How does a small protein grip a surface made largely of exposed strands? Their backbone groups need hydrogen-bond partners, while the greasy side chains beside them need cover from water. That is the problem posed by this MPN domain-containing protein from Actinomycetota.

The target sequence: MSASRNEGSTTMARSRKSYPQGMALQVVSTYLVRETVSSELDTVSTPEDAAKVVRDLFDFDHLDREQFVALALNTKNRVIGVWAVSVGSLNASIVHPRELFKPAVMLSAASIVIAHNHPSGDPTPSGADIQLTRRIVKGGDVLGIELLDHVVVGDESIASLRDLGLM

The starting minibinder, 69 residues long: MSELLKKKSDYSWPIAFFDNGEITIQVTTTIFLDDDDSDDEILLLIELAKERNKEVAKKFIERIRKIAQ

Here is the predicted structure of the unmutated complex.
């Protein structure tokens, strides 16, 4: 339907009309890459394991802005997918649980880990980080895809929201 | 032409899937259309989005190959 919600539509009967309209076209391109080297990524069992994977795949240490990424894991905690969810501040509404979980559902992931950087280099989770994480935990509970951790990657250290008790 | 796509679209979203030594890359670009957009403009935007998806996928594949061995 539409990305714009009709929040004023307690008066939907005014036009007795359909749901709000917006027109968006998604152009999806799919590429199969025959890998001549190992495409296998490490098992992720700790926040440090997750941080290593995301630093290797995304240049977190040199970003001038926040980037939010996700790892999909199978039942053996092996990485079966990776994707970037957003670029920018996590306080922005551009991190949407629907877009986060869509690839995880496609892959039948057993669990996910999410990670992002702070350009400041300070991995201390913000209030917005905590709020977003708790919302994602609820979504994962409904979908049967557990959020194992949210790892904030700083310059020299990381913060695990799970280890901090902030999930 | 890439300026036209920038005005009418959001970020391209790459996803990499890993299965049995194969990598599948999916890139999605969302184009926002107005009632006044002509069929020719819509077709042009689709082709521009495909070109951008290809560039995004290419960069993402290069990173995966260098890092994952």
């Amino acid at each position: 339907m539409s990305a714009s919600r009709n929040e004023g539509s307690t008066t939907m009967a005014r036009s007795r009309k359909s749901y709000p309209q917006g027109m968006a076209l998604q152009v999806v391109s799919t590429y199969l890459v025959r890998e001549t080297v190992s495409s296998e990524l490490d098992t992720v069992s700790t926040p440090e394991d997750a941080a290593k994977v995301v630093r290797d795949l995304f240049d977190f240490d040199h970003l001038d802005r926040e980037q939010f990424v996700a790892l999909a894991l199978n039942t053996k905690n092996r990485v079966i997918g990776v994707w970037a969810v957003s670029v920018g501040s996590l306080n922005a509404s551009i991190v949407h649980p629907r877009e986060l979980f869509k690839p995880a559902v496609m892959l039948s992931a057993a669990s996910i880990v999410i990670a992002h950087n702070h350009p400041s280099g300070d991995p201390t989770p913000s209030g917005a980080d905590i709020q977003l994480t708790r919302r994602i935990v609820k979504g994962g509970d409904v979908l049967g895809i557990e959020l194992l951790d949210h790892v904030v990657v700083g310059d020299e250290s990381i913060a695990s929201l799970r280890d901090l008790g902030l999930m | 032409m890439s300026e036209l796509l920038k005005k009418k679209s959001d970020y391209s979203w790459p996803i990499a899937f890993f299965d049995n030594g194969e990598i599948t890359i999916q890139v999605t670009t969302t184009i926002f259309l107005d009632d006044d957009d002509s069929d020719d403009e819509i077709l042009l935007l689709i082709e521009l989005a495909k070109e951008r998806n290809k560039e995004v996928a290419k960069k993402f594949i290069e990173r995966i190959r260098k890092i994952a061995q």

The structures here are models, so read every effect on binding as a prediction. Each candidate makes replacements in the incumbent, the best binder so far, and is compared with it.

What does F18L+I46Q+K50N do to the starting design? Predicted affinity is lower. In the binder's first strand, Leu18 keeps its backbone bond to target Ile80 but loses the ring's contact with Gly81 and Val82. In the helix, polar Gln46 lies against greasy target Leu25 and Val27. Either change could outweigh Asn50's new hydrogen bond to target Ser29.

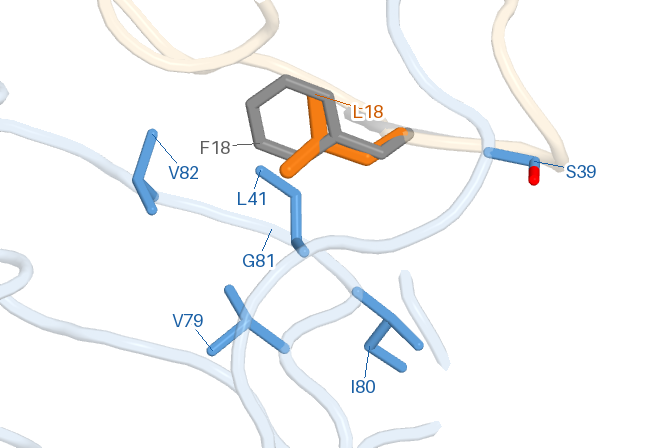
F18L near target Leu41, Ile80 and Val82, with the old side chain gray, the new orange and target residues blue. Each close-up shows one of several predicted models, with close polar atoms joined by dashes; a bond that most other predictions lack is treated as absent in the text.

How does I67N fare, near the end of that helix? Predicted affinity is about the same. Asparagine gives up packing against target Leu57 but hydrogen-bonds to the backbone of Asp56, plausibly an even trade.

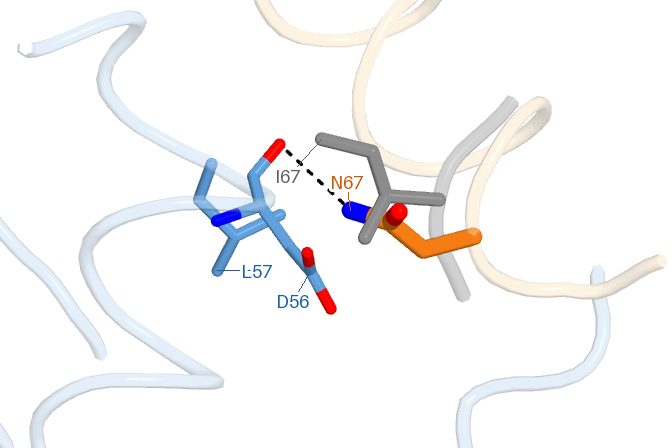
I67N beside target Asp56 and Leu57.

What about I31F, in the binder's second strand? It ranks level with the incumbent. The ring adds packing against target Leu25, while binder Leu33 loses side-chain contact with target Met23. The backbone pairing persists.

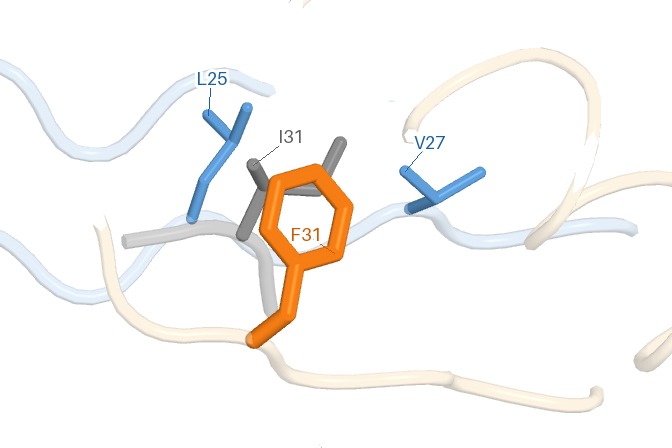
I31F with target Leu25 and Val27.

Where does F18L+E22K+K50R land? This candidate is predicted to impair binding. Leu18 now touches only target Ile80, losing even the backbone bond. Lys22 leaves target Leu32, and Arg50 merely grazes Val27. Both F18L candidates shed hydrophobic contact, a possible shared cause.

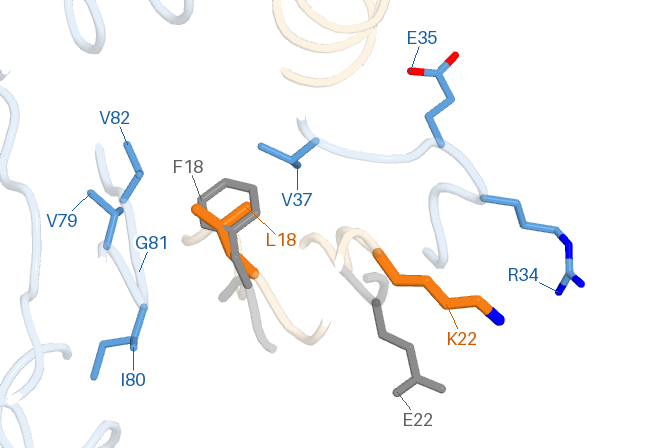
F18L and E22K near target Arg34, Glu35 and Ile80.

What follows from I25F+N53I+I67L? It is expected to reduce affinity. Phe25 adds contact with target Val33, and Leu67 keeps its predecessor's partners. Ile53, however, cannot make asparagine's hydrogen bonds to target Ser29 and the Val27 backbone, which makes it the likeliest culprit.

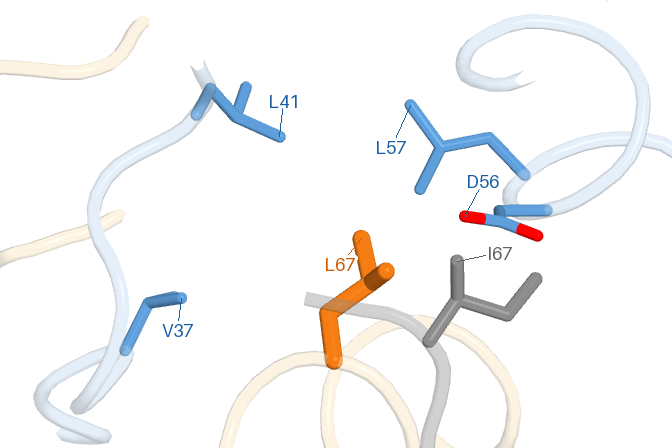
I67L among target Val37, Leu41, Asp56 and Leu57.

And W13F+I23Y+I67L? Predicted affinity is higher, and this candidate becomes the incumbent. Phe13 exchanges target Val85 for Val87, Tyr23 packs against Val33 and Val37 while hydrogen-bonding to Glu35, and Leu67 reaches Leu41. Binder Gly21 also pairs with the backbone of target Val37. Broader coverage may explain the gain, but no single replacement can claim it.

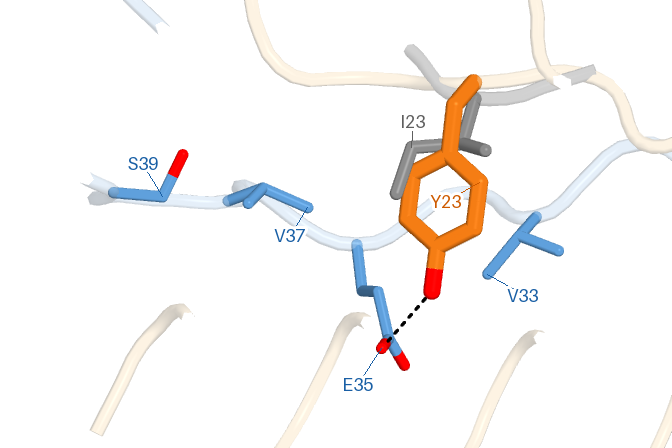
I23Y with target Val33, Glu35, Val37 and Ser39.

What does K50R do alone? Predicted affinity hardly moves. Lysine and arginine both only brush the target near Val27, so exchanging these positive side chains probably changes little.

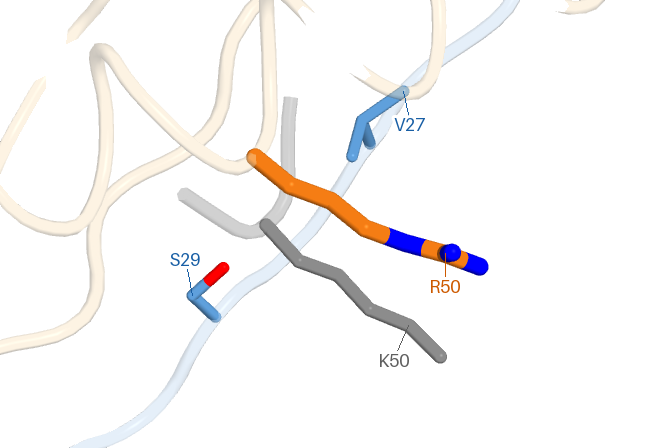
K50R near target Val27 and Ser29.

How does Y23D+I64V+R65L compare? It ranks lower. Leu65 cannot form arginine's salt bridge to target Glu35, and the shorter Val64 no longer reaches Leu57. Asp23 finds the backbone of target Val37, but binder Gly21 loses its bond there. The cost may be shared.

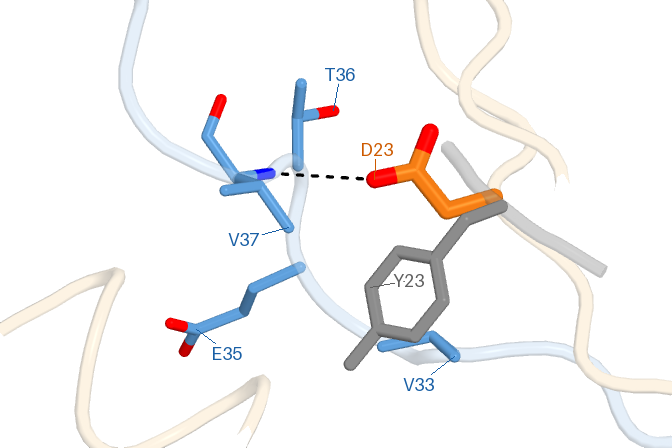
Y23D beside target Val33, Glu35, Thr36 and Val37.

What happens with V27H+D35V+A49L? Predicted affinity is far lower. His27 retains the backbone bond to target Ser29, and loop position 35 remains peripheral. Leu49 still meets target Val27, but binder Ile46 loses both Leu25 and Val27. Perhaps the added bulk pushes the helix away.

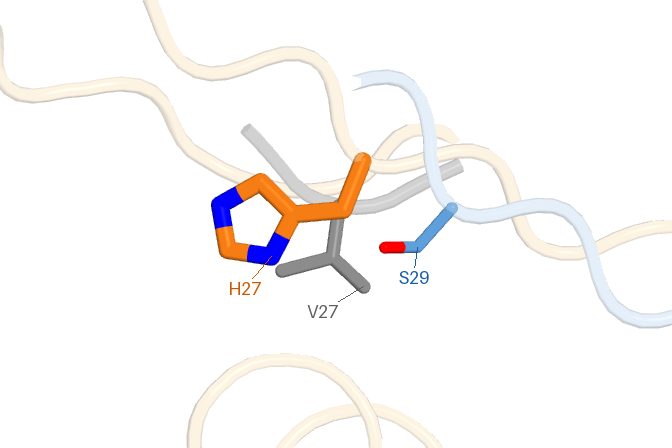
V27H next to target Ser29.

What is the effect of A57V, in the binder's helix? It is predicted to impair binding severely, and no reliable bound arrangement emerges. Alanine's methyl group rests against target Tyr31, so a reasonable inference is that branched valine does not fit.

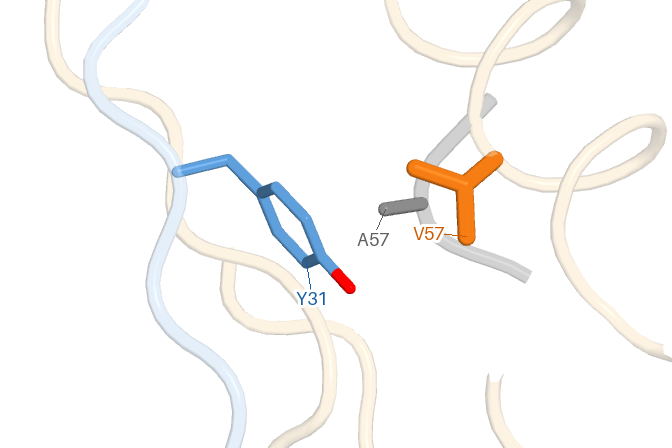
A57V by target Tyr31, with the variant laid onto the incumbent's pose.

Where does Q26E+T28I+F60L rank? Far lower, with no trustworthy model of the complex. In the incumbent, Gln26 and Thr28 lie against target Val28, and Phe60 covers Leu57 and Phe58. Without new contacts to inspect, the cause stays unresolved.

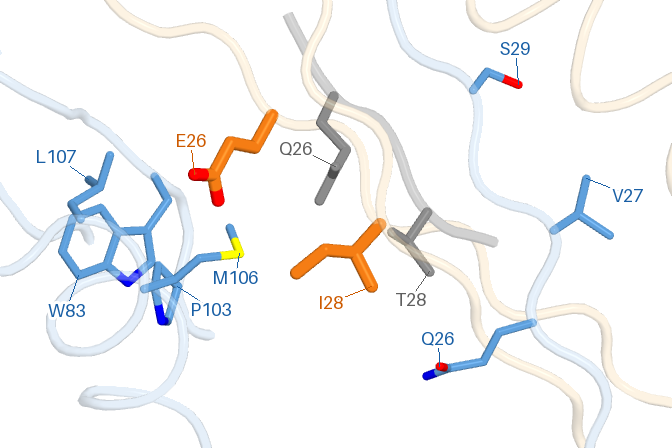
T28I and Q26E near target Gln26, Val27 and Trp83, with the variant laid onto the incumbent's pose.

What comes of F18M+L33H+F60L? The combination is expected to reduce affinity. Met18 covers less of the target, losing Leu41, Val79 and Gly81, and Leu60 loses Phe58. His33 keeps its contacts with target Met23. Removing the aromatic rings plausibly leaves hydrophobic surface less well covered.

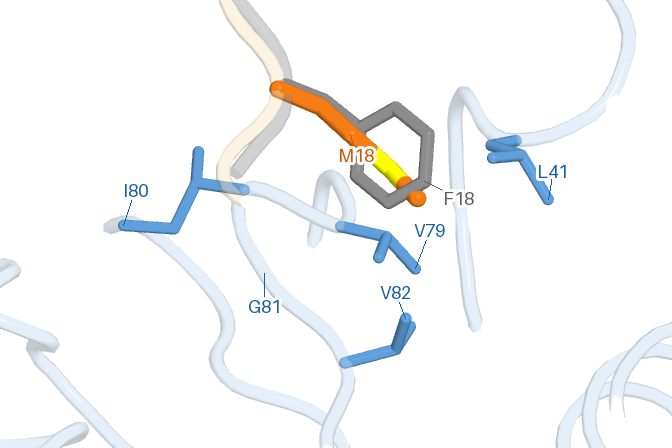
F18M with target Leu41, Ile80 and Val82.

What does P14L do in the first strand? Predicted affinity is far higher, making this the new incumbent. Proline only skimmed the target, whereas leucine packs against Trp83, Pro103 and Met106. The strand also shifts register: binder Ile15 replaces Ala16 opposite target Val82, Phe17 replaces Phe18 opposite Ile80, and Tyr11 gains a backbone bond to Val87. Leucine supplies the backbone NH that proline lacks, so both freer strand pairing and added burial may contribute.

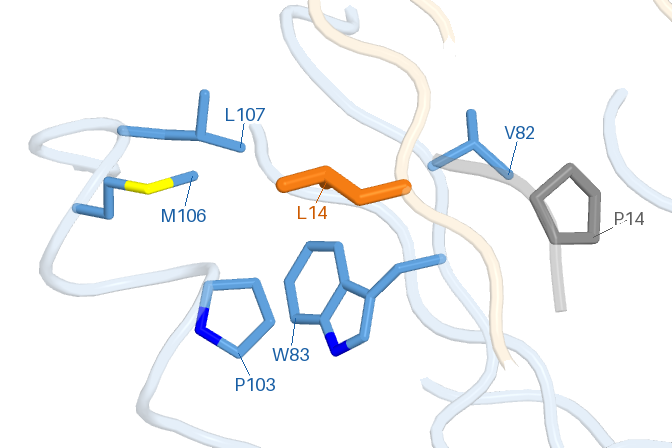
P14L with target Trp83, Pro103 and Met106, the old binder laid onto the new pose.

Does Q26R change anything? Predicted affinity is essentially unchanged. Arginine lies against target Val28 just as glutamine does, and its charge finds no evident partner.

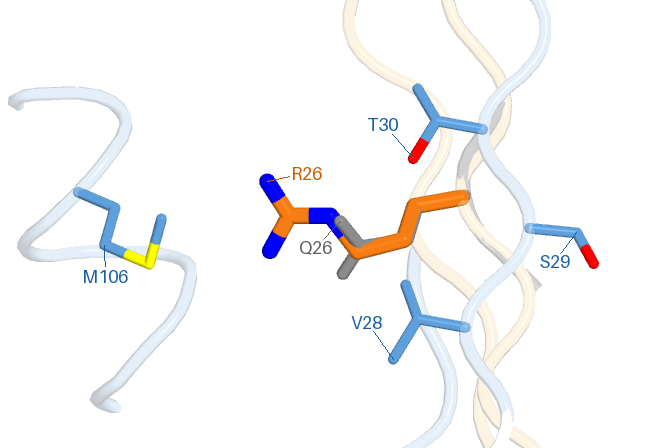
Q26R near target Val28, Ser29 and Thr30.

How does the target respond to N53T? This replacement is expected to reduce affinity sharply. Threonine still touches target Ser29 but loses the hydrogen bonds to it and to the Val27 backbone. Binder Lys54 also loses its bond to target Tyr31. Being polar is apparently insufficient without the amide's reach and geometry.

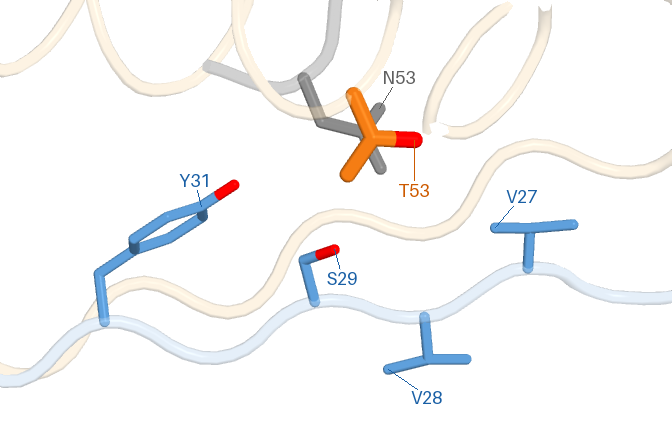
N53T with target Val27, Ser29 and Tyr31.

What is the result of Y23A? It ranks alongside the incumbent. The backbone bond to target Val33 survives, and binder Ile25 takes up the packing there. In this design, at least, the tyrosine ring appears dispensable.

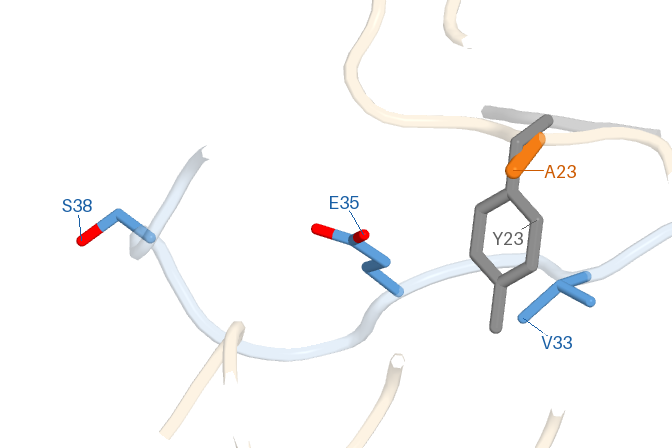
Y23A beside target Val33, Glu35 and Ser38.

What about T29I+N53D+A57V? Predicted affinity is far lower, and the binder cannot be placed with confidence. A57V does this alone and may suffice here. Asp53 also lacks the amide hydrogens that could bond to the target's Val27 backbone, while the effect of Ile29 cannot be separated.

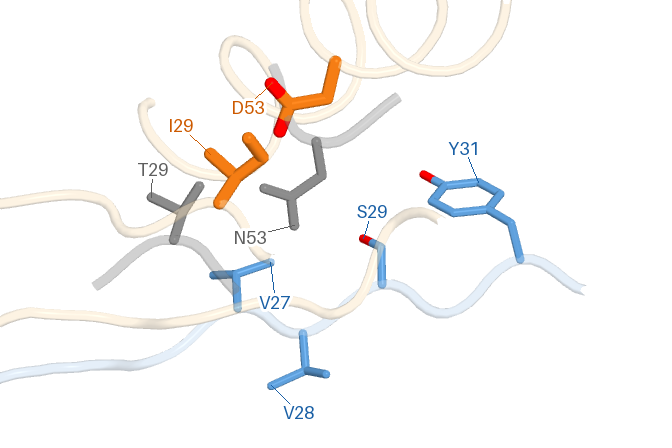
N53D and T29I near target Val27, Ser29 and Tyr31, with the variant laid onto the incumbent's pose.

Does V27L make a difference? No appreciable change in binding is predicted. Both residues meet target Ser29 through the backbone, which probably leaves room for this modest change of side chain.

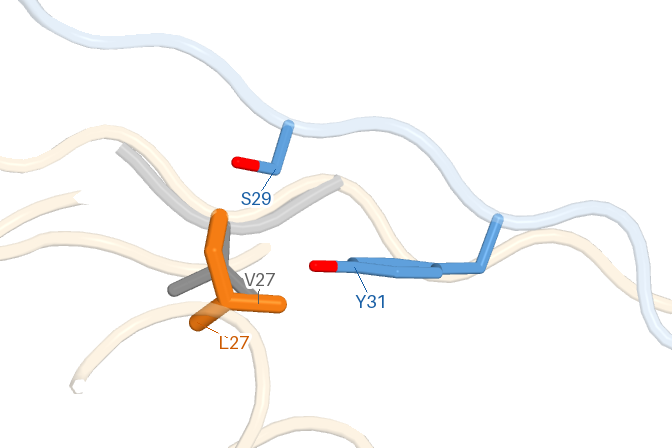
V27L near target Ser29 and Tyr31.

The best design overall carries W13F+P14L+I23Y+I67L. It ranks far higher than the start, and its interface is modelled with confidence.

Its sequence: MSELLKKKSDYSFLIAFFDNGEYTIQVTTTIFLDDDDSDDEILLLIELAKERNKEVAKKFIERIRKLAQ

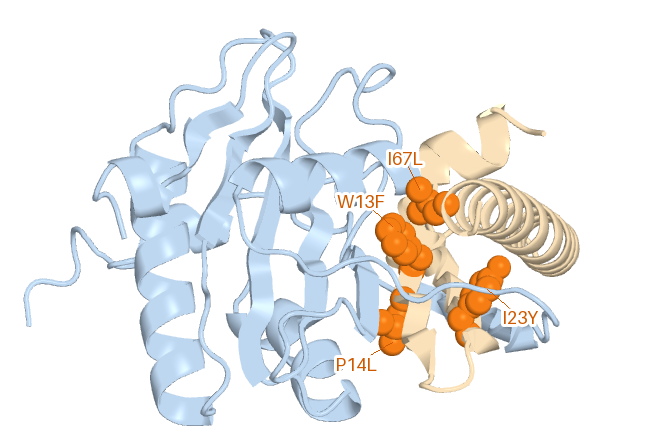
The final complex, with the target pale blue, the binder pale orange and side chains that differ from the start as orange spheres.

What, then, does this target want? The predictions favor backbone pairing along two stretches: binder residues 23 to 33 against target Val33 to Met23, and binder residues 11 to 17 against target Val87 to Ile80. On the binder's first strand they favor leucine over proline at 14, meeting target Trp83, Pro103 and Met106, with aromatic rings at 13 and 17 covering the neighboring hydrophobic surface.

In the binder's helix, the clearest preferences are asparagine at 53, bonding to target Val27 and Ser29, and a small alanine at 57, against target Tyr31. Evidence from combined replacements more tentatively supports hydrophobic Ile46, small Ala49, aromatic Phe60 and the salt bridge from Arg65 to target Glu35. It also supports Phe18, though only before the strand shifts.

Binder positions 23, 26, 27, 31, 50 and 67 each tolerate the single replacement tried, without predicted gain. The changes to avoid are those that crowd the helix against the target's strand, remove the hydrogen bonds of binder Asn53 or uncover the target's hydrophobic patches.